How does a small helical protein hold on to a surface that is mostly loops? The site here, on a cupin domain-containing protein from Alphaproteobacteria, mixes aromatic rings and prolines with charged side chains and exposed backbone. A binder has to cover the greasy parts without stranding the polar ones. Every structure and binding effect below is a computed guess, plausible but never measured.

The target sequence: MTPITQDVAAARHVRRADYVSCTVAFIDCKKPGSHLKENYSIIGPGVTSSDEQIINLPEAHGFNIGAAAMPHGITNNLHIHFTAEVFIVQRGEWTFRWGSKGENEVTGGPGDILSVPTWIFRGFTNTGPDDGWLFTILGGDNTGGVIFHPDIIREAADYGLYISSENRLVDTSRGDPVPPEEGRIPPMPDADVAALREVSHAEMARRFVQRKDRDFRPGFIDRDLPGGGAQIAPVIGFGITQNREHAAPITNPHGFSAEWLRLEPGQAVGPFALDEKMVLMVHEGRVRLDYVDGGNASVEVDAWDTYSVPGGPMRTLTALGDTPVEILVTVSGDHRKRPTFAPEVIEAARAAGLGLDAGGFVAKASLLPSYRRGG

The starting 70-residue minibinder: MSILKILKMYFDPEQMVKFFKQLASDNGGGFNSMGNEELDKKLLELVQNEDLSDEEIEEKIDELFEEFSK

In silico complex, binder last:
Amino acid sequence: MTPITQDVAAARHVRRADYVSCTVAFIDCKKPGSHLKENYSIIGPGVTSSDEQIINLPEAHGFNIGAAAMPHGITNNLHIHFTAEVFIVQRGEWTFRWGSKGENEVTGGPGDILSVPTWIFRGFTNTGPDDGWLFTILGGDNTGGVIFHPDIIREAADYGLYISSENRLVDTSRGDPVPPEEGRIPPMPDADVAALREVSHAEMARRFVQRKDRDFRPGFIDRDLPGGGAQIAPVIGFGITQNREHAAPITNPHGFSAEWLRLEPGQAVGPFALDEKMVLMVHEGRVRLDYVDGGNASVEVDAWDTYSVPGGPMRTLTALGDTPVEILVTVSGDHRKRPTFAPEVIEAARAAGLGLDAGGFVAKASLLPSYRRGG
Amino acid sequence: MSILKILKMYFDPEQMVKFFKQLASDNGGGFNSMGNEELDKKLLELVQNEDLSDEEIEEKIDELFEEFSK
Repeated sequence: MTPITQDVAAARHVRRADYVSCTVAFIDCKKPGSHLKENYSIIGPGVTSSDEQIINLPEAHGFNIGAAAMPHGITNNLHIHFTAEVFIVQRGEWTFRWGSKGENEVTGGPGDILSVPTWIFRGFTNTGPDDGWLFTILGGDNTGGVIFHPDIIREAADYGLYISSENRLVDTSRGDPVPPEEGRIPPMPDADVAALREVSHAEMARRFVQRKDRDFRPGFIDRDLPGGGAQIAPVIGFGITQNREHAAPITNPHGFSAEWLRLEPGQAVGPFALDEKMVLMVHEGRVRLDYVDGGNASVEVDAWDTYSVPGGPMRTLTALGDTPVEILVTVSGDHRKRPTFAPEVIEAARAAGLGLDAGGFVAKASLLPSYRRGG
Repeated sequence: MSILKILKMYFDPEQMVKFFKQLASDNGGGFNSMGNEELDKKLLELVQNEDLSDEEIEEKIDELFEEFSK
């Protein structure tokens, strides 16, 4: 494997200032109360209906990452998706609604994560006093896009807005012709809307992982080493943790795993490799990523930034500054991931009494079949 | 049925299998999403069948939709 160059490493870094908004992504973009929302496609095309949407990282990852930025009181109206939609609150207070009439709701703040099931209507409003930011994750490289509630589609025609049969927004105020009826995606029939399943508050609560409920515990073989002991709080599926006792609250397949990684000042994790792409969304603090592949590539990833680590090369994550770093780590696939730590980390951990069992979980070295005591 | 037409506008057969598998997994092994209880039950049984390849599931989904679209 050829070492990653600095230019290649830097190209995988989407800084907060690099995010590109689109205000015409959705059919409700002219409806009063929705007209100020901004859509972002950070990794993959997301769910936009607009060819104007700029994508920061178009490379396939097995999932899409986007964002919504909205002032106080602005609403994204009821819509349905073909995958689960995972929301991560970065800034603000957000009310998430679901049901065919939006009759159910929960409210979340920074660090909260909600996974809304596929094929139910959902919407959301920034109910906090200031501008808000909401990251999203949807599984697969092709999300299938978005279908708005039929009432929203019908109302959009009053604003000259339609969705073509190619799932693209048509805006007649910009000179586009009104598409003929056979050239449009029809609204979902009212009988089909009424037949959609209902999701109870109890079911949704099991898909809502609040910041206060995160279960941070050491995640890796390095936990007894100087500067080790980075903690993981699982959210969705089984990600990169080597701690057998970790269990995510959300276990159904999403096409990816998601987990919080926390590094205290002075901590690092690595060097380690993964076969899968690993996406970092830094919620708080700053982290340095060093590629450990015979080259010198290094990037500093700030709060709000997204970084895509390619599969294969070893990397080390090092906390910067004097406050904790909190990162949401997203990795493709529903399978458990198996980080491979550098031999020197494994050897140091063994000297401290820890090893990896046959399943790749941290265990006391003296209890492992391959353990041999020196004479 | 009209929801089948909508799905076919968005998905090729491979993506449709992935959608139904995702739908089943999000519902904890059950769903009522197609507006037809018998069709939903048969779709769920089909996508949970670990003995079938995705290609076999595609063919059987097409057969079910043909049966229920008459």

Each variant edits the incumbent, the best design so far. Edited residues are always the binder's, and the partners they touch are the target's.

The first variant carries Q22->A, S25->E, D26->V and S33->R. In the binder's second helix, Q22 and S25 touch P253, while D26 forms a salt bridge with R207 and hydrogen bonds with T118 and N252. S33 grazes W119. Predicted affinity trails the incumbent's, and no reliable binding arrangement emerges. Valine cannot reproduce aspartate's polar bonds, which makes it one suspect.

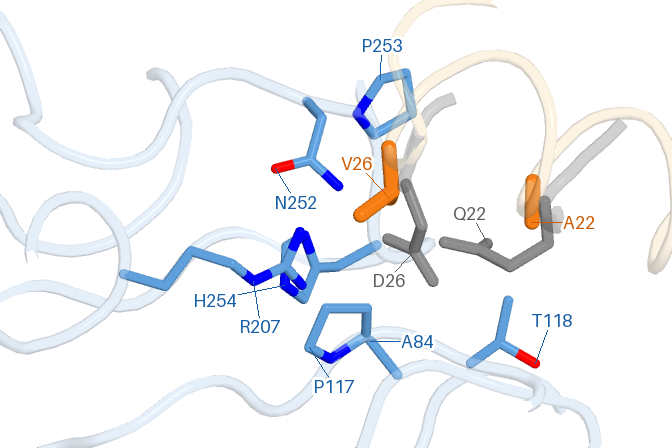
D26->V and Q22->A, overlaid on the earlier pose near target T118, R207 and P253, with old side chains gray, new ones orange and target residues blue. Throughout, dashed lines are the polar contacts of just the one model drawn; the text follows the consensus of the predictions, so the two can differ.

Next come Q15->L, F19->I, D26->W and N27->W, all in that helix. Q15 brushes N142, F19 rests against F82 and W119, and N27 hydrogen-bonds to R197 beside the D26 network. This binder is predicted to underperform the incumbent, and its placement is uncertain. Bulky tryptophans may fit poorly where small polar residues sat.

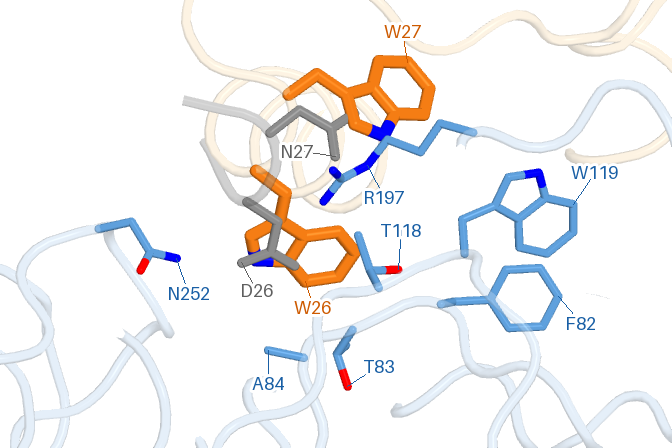
D26->W and N27->W, overlaid on the earlier pose near target T118, W119 and R197.

L23->F enlarges a residue lying against T118 and W119, while D54->N alters a fourth-helix position with no lasting target contact. The computed direction for binding is downward. With no trustworthy pose, contacts cannot say which edit is responsible.

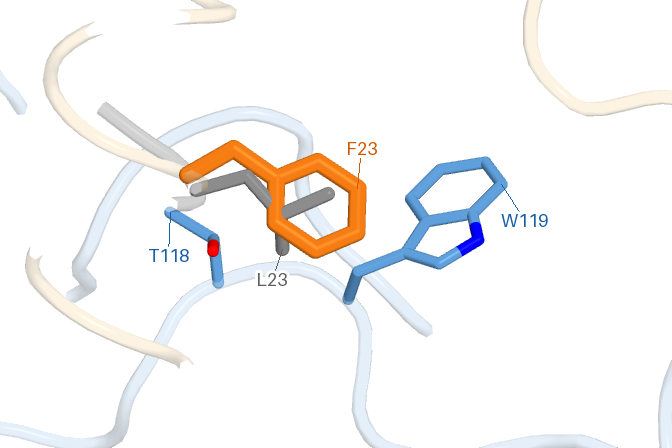
L23->F beside target T118 and W119.

S2->A removes a hydroxyl that bonds to D192, and Y10->N replaces a first-helix ring touching F82, I147, N167 and I185. With both in place, predicted binding is about the same, so the incumbent stays. A2 still touches P189, and N10 keeps only F82. Gains elsewhere, including a hydrogen bond from binder D26 to T118, may offset the losses.

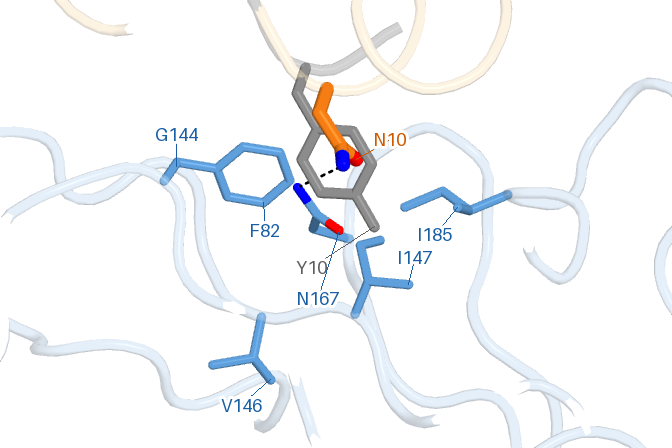
Y10->N among target F82, I147, N167 and I185.

Another variant combines S2->M, I6->M, F19->Y and D26->Y. S2 bonds to D192, I6 skims P186 and M188, F19 meets the aromatic pair F82 and W119, and D26 pairs with R207. Should these edits be made, recognition is expected to deteriorate. The model cannot settle on a pose, perhaps because tyrosine lacks the charge that suits R207.

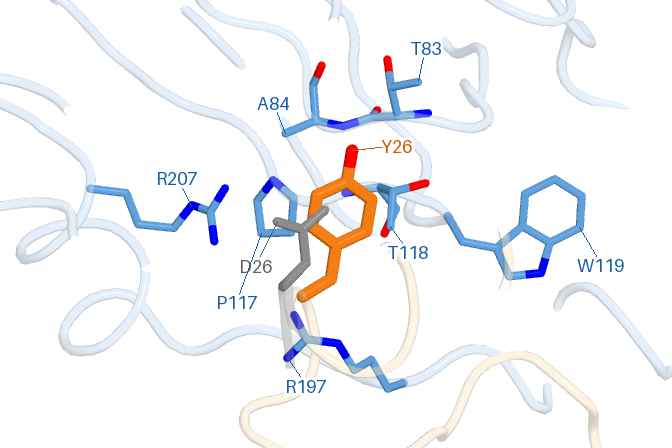
D26->Y, overlaid on the earlier pose near target T118, R197 and R207.

Q22->L, D26->P, N27->S and S33->Q change the residues that bond to P253, R207 and R197, plus a loop residue near W119. The set seems to hurt predicted binding, and leaves the docking unresolved. Besides erasing the salt bridge, proline may distort the helix.

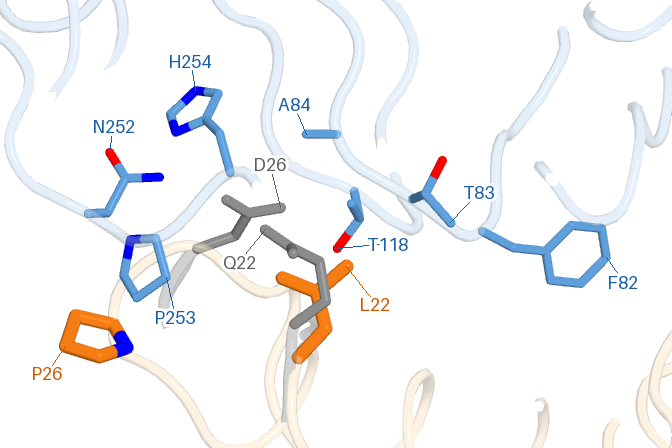
Q22->L and D26->P near target T118, N252 and P253.

F11->L and G30->V both fall in binder loops. F11 touches F82 and G144, whereas G30 has no regular partner. The predicted affinity far exceeds the incumbent's, and this variant takes over. L11 keeps F82, and V30 still makes no lasting contact, but binder I3 now reaches M188 and I6 settles against P186 and P189. Leucine may seat the first helix better, or valine may stiffen its loop; the two effects cannot be separated.

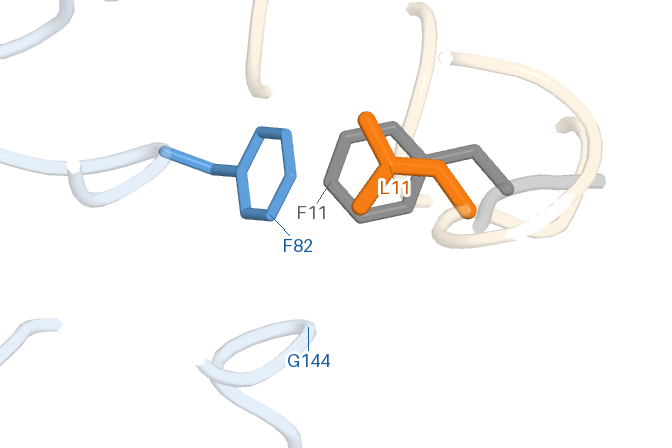
F11->L beside target F82 and G144.

I6->K and F19->R put positive charges where the new incumbent touches the prolines P186 and P189 and the rings of F82 and W119. This binder is predicted to underperform badly and has no dependable pose. Burying charge against nonpolar surfaces is a likely cost.

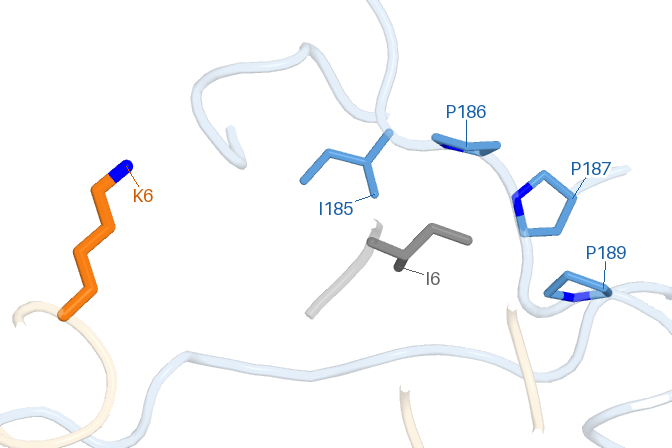
I6->K, overlaid on the earlier pose near target P186 and P189.

Next are I3->L, L7->K, S33->K and M34->Q. I3, L7 and M34 all lean on W119, with L7 also reaching F82, while S33 only skirts the site. Computed binding moves sharply downward. K33 gains backbone hydrogen bonds and a salt bridge to E198, but K7 loses steady contact and Q34 leaves W119. The new polar bonds apparently cannot repay the lost nonpolar cover.

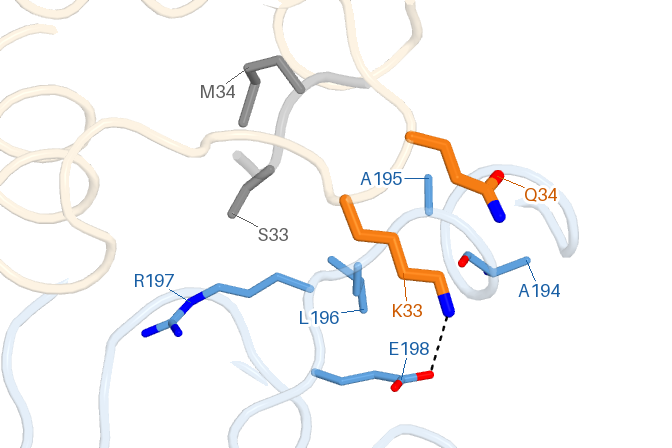
S33->K and M34->Q near target A194 through E198, with the old binder overlaid on the new pose.

I3->R, F19->P, S25->V and N27->D span both contacting helices, changing residues that touch W119, F82, P253 and R197 respectively. With these in place, predicted binding is far weaker, and no convincing complex forms. Proline at 19 removes a ring and could also kink the helix.

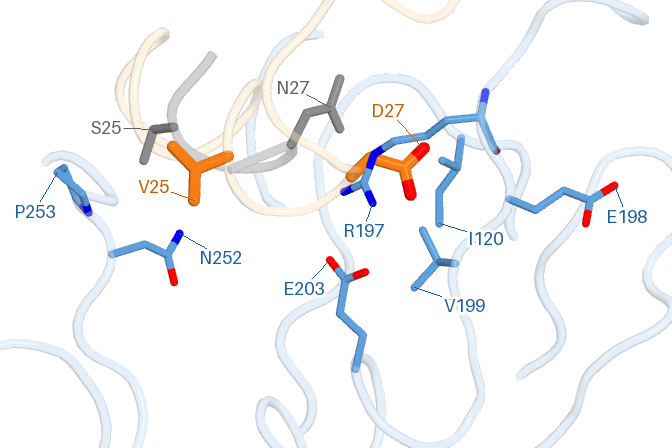
N27->D and S25->V, overlaid on the earlier pose near target R197, E203 and P253.

Q15->M, F19->T, D26->S and N27->F return to the second helix, replacing the partners of N142, the aromatic pair, R207 and R197. Should they be made, recognition is expected to deteriorate severely. The pose is indeterminate, plausibly because nonpolar and polar anchors disappear together.

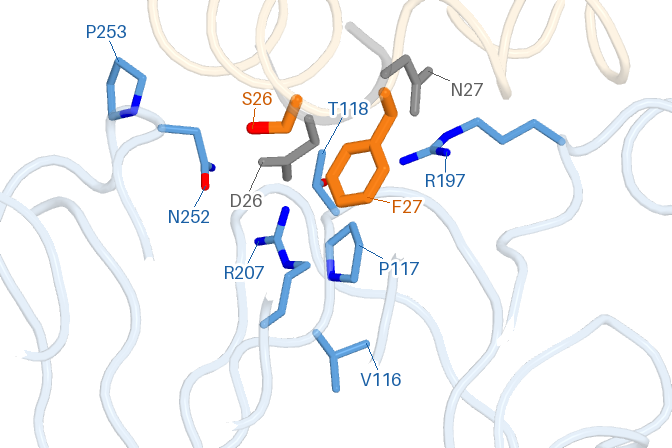
D26->S and N27->F, overlaid on the earlier pose near target T118, R197 and R207.

I3->K, L7->A and L23->Y change three residues that touch W119, and D40->E alters a third-helix residue without a steady partner. Together they seem to help predicted binding, giving a new incumbent. K3 stays against W119, A7 just brushes F82, and Y23 retains T118 and W119. Binder I6 shifts onto W119 and M188, perhaps covering for the smaller residue at 7. No single edit can claim the gain, but a ring at 23 is evidently tolerated here, despite the earlier result with phenylalanine.

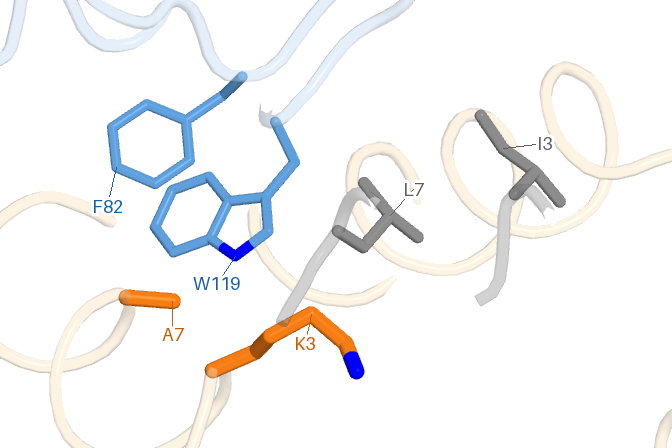
I3->K and L7->A beside target F82 and W119, with the old binder overlaid on the new pose.

Now come M1->R, I6->S, L11->H and N27->E. M1's backbone bonds to D192, I6 covers W119 and M188, L11 touches F82, and N27 bonds to R197. Predicted affinity trails the incumbent's by a wide margin. S6 and H11 gain hydrogen bonds to D192 and G144, but R1 disengages, S6 loses M188, and E27 touches R197 without bonding to it. Making the greasy contacts polar may cost more than it returns.

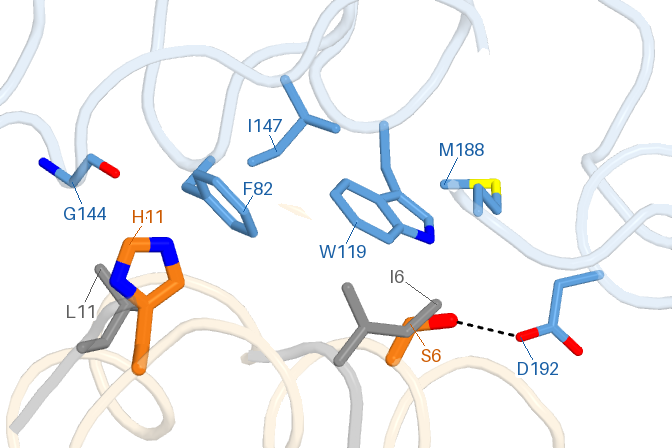
I6->S and L11->H near target F82, W119, G144 and D192.

Y10->H shrinks the ring that meets F82, I147, N167 and I185, and K18->A trims a side chain with no steady contact. This binder is predicted to perform like the incumbent, which remains. H10 keeps all those partners except N167. As with asparagine earlier, the position looks forgiving.

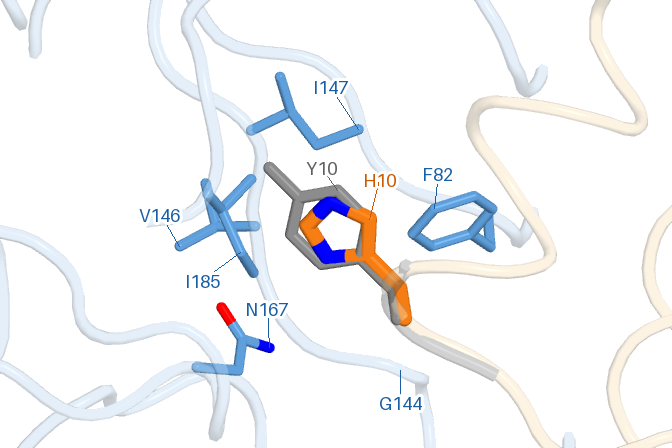
Y10->H among target F82, I147, N167 and I185.

Y10->F, Q15->H, F19->M and Q22->S alter that same ring, a light contact with N142, the residue spanning F82 and W119, and a hydrogen bond to P253. The computed direction is downward. F10 retains its partners, and H15 and S22 find new backbone bonds, but M19 loses W119 and S22 gives up T118 and P253. A loosened second helix is a plausible explanation.

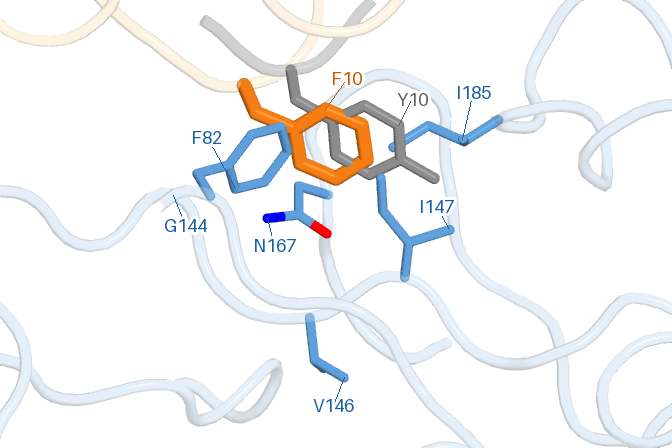
Y10->F among target F82, G144, I147 and I185.

The best design overall carries F11->L and G30->V, followed by I3->K, L7->A, L23->Y and D40->E. It has a confidently modelled interface and is predicted to bind far better than the start.

Its sequence: MSKLKIAKMYLDPEQMVKFFKQYASDNGGVFNSMGNEELEKKLLELVQNEDLSDEEIEEKIDELFEEFSK

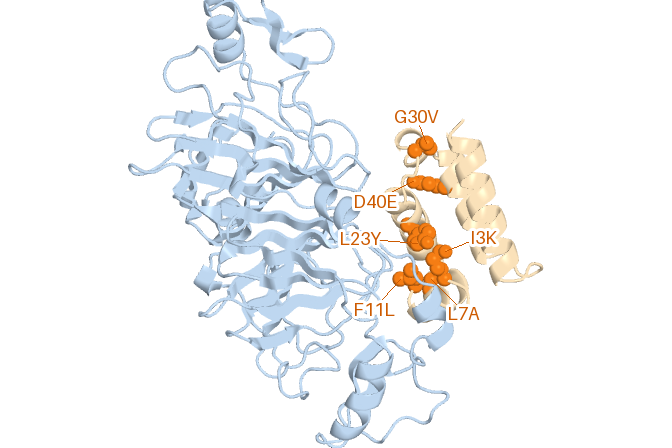
The final complex, with the target pale blue, the binder pale orange and side chains changed from the start as orange spheres.

The predictions favor nonpolar cover for target F82 and W119, supplied by binder I6, L11, F19 and Y23. Beside that, they favor a polar edge: D26 facing target R207, T118 and N252, N27 facing R197, and Q22 and S25 bonding to the backbone of P253. Every variant that replaces F19, D26 or N27 fares worse, though always in company with other edits. Binder position 10 is more permissive, 7 can be small, and 3 can accommodate lysine.

The predictions argue against charge at binder positions 6, 7 and 19, proline in the second helix, and giving up nonpolar contact merely to add hydrogen bonds.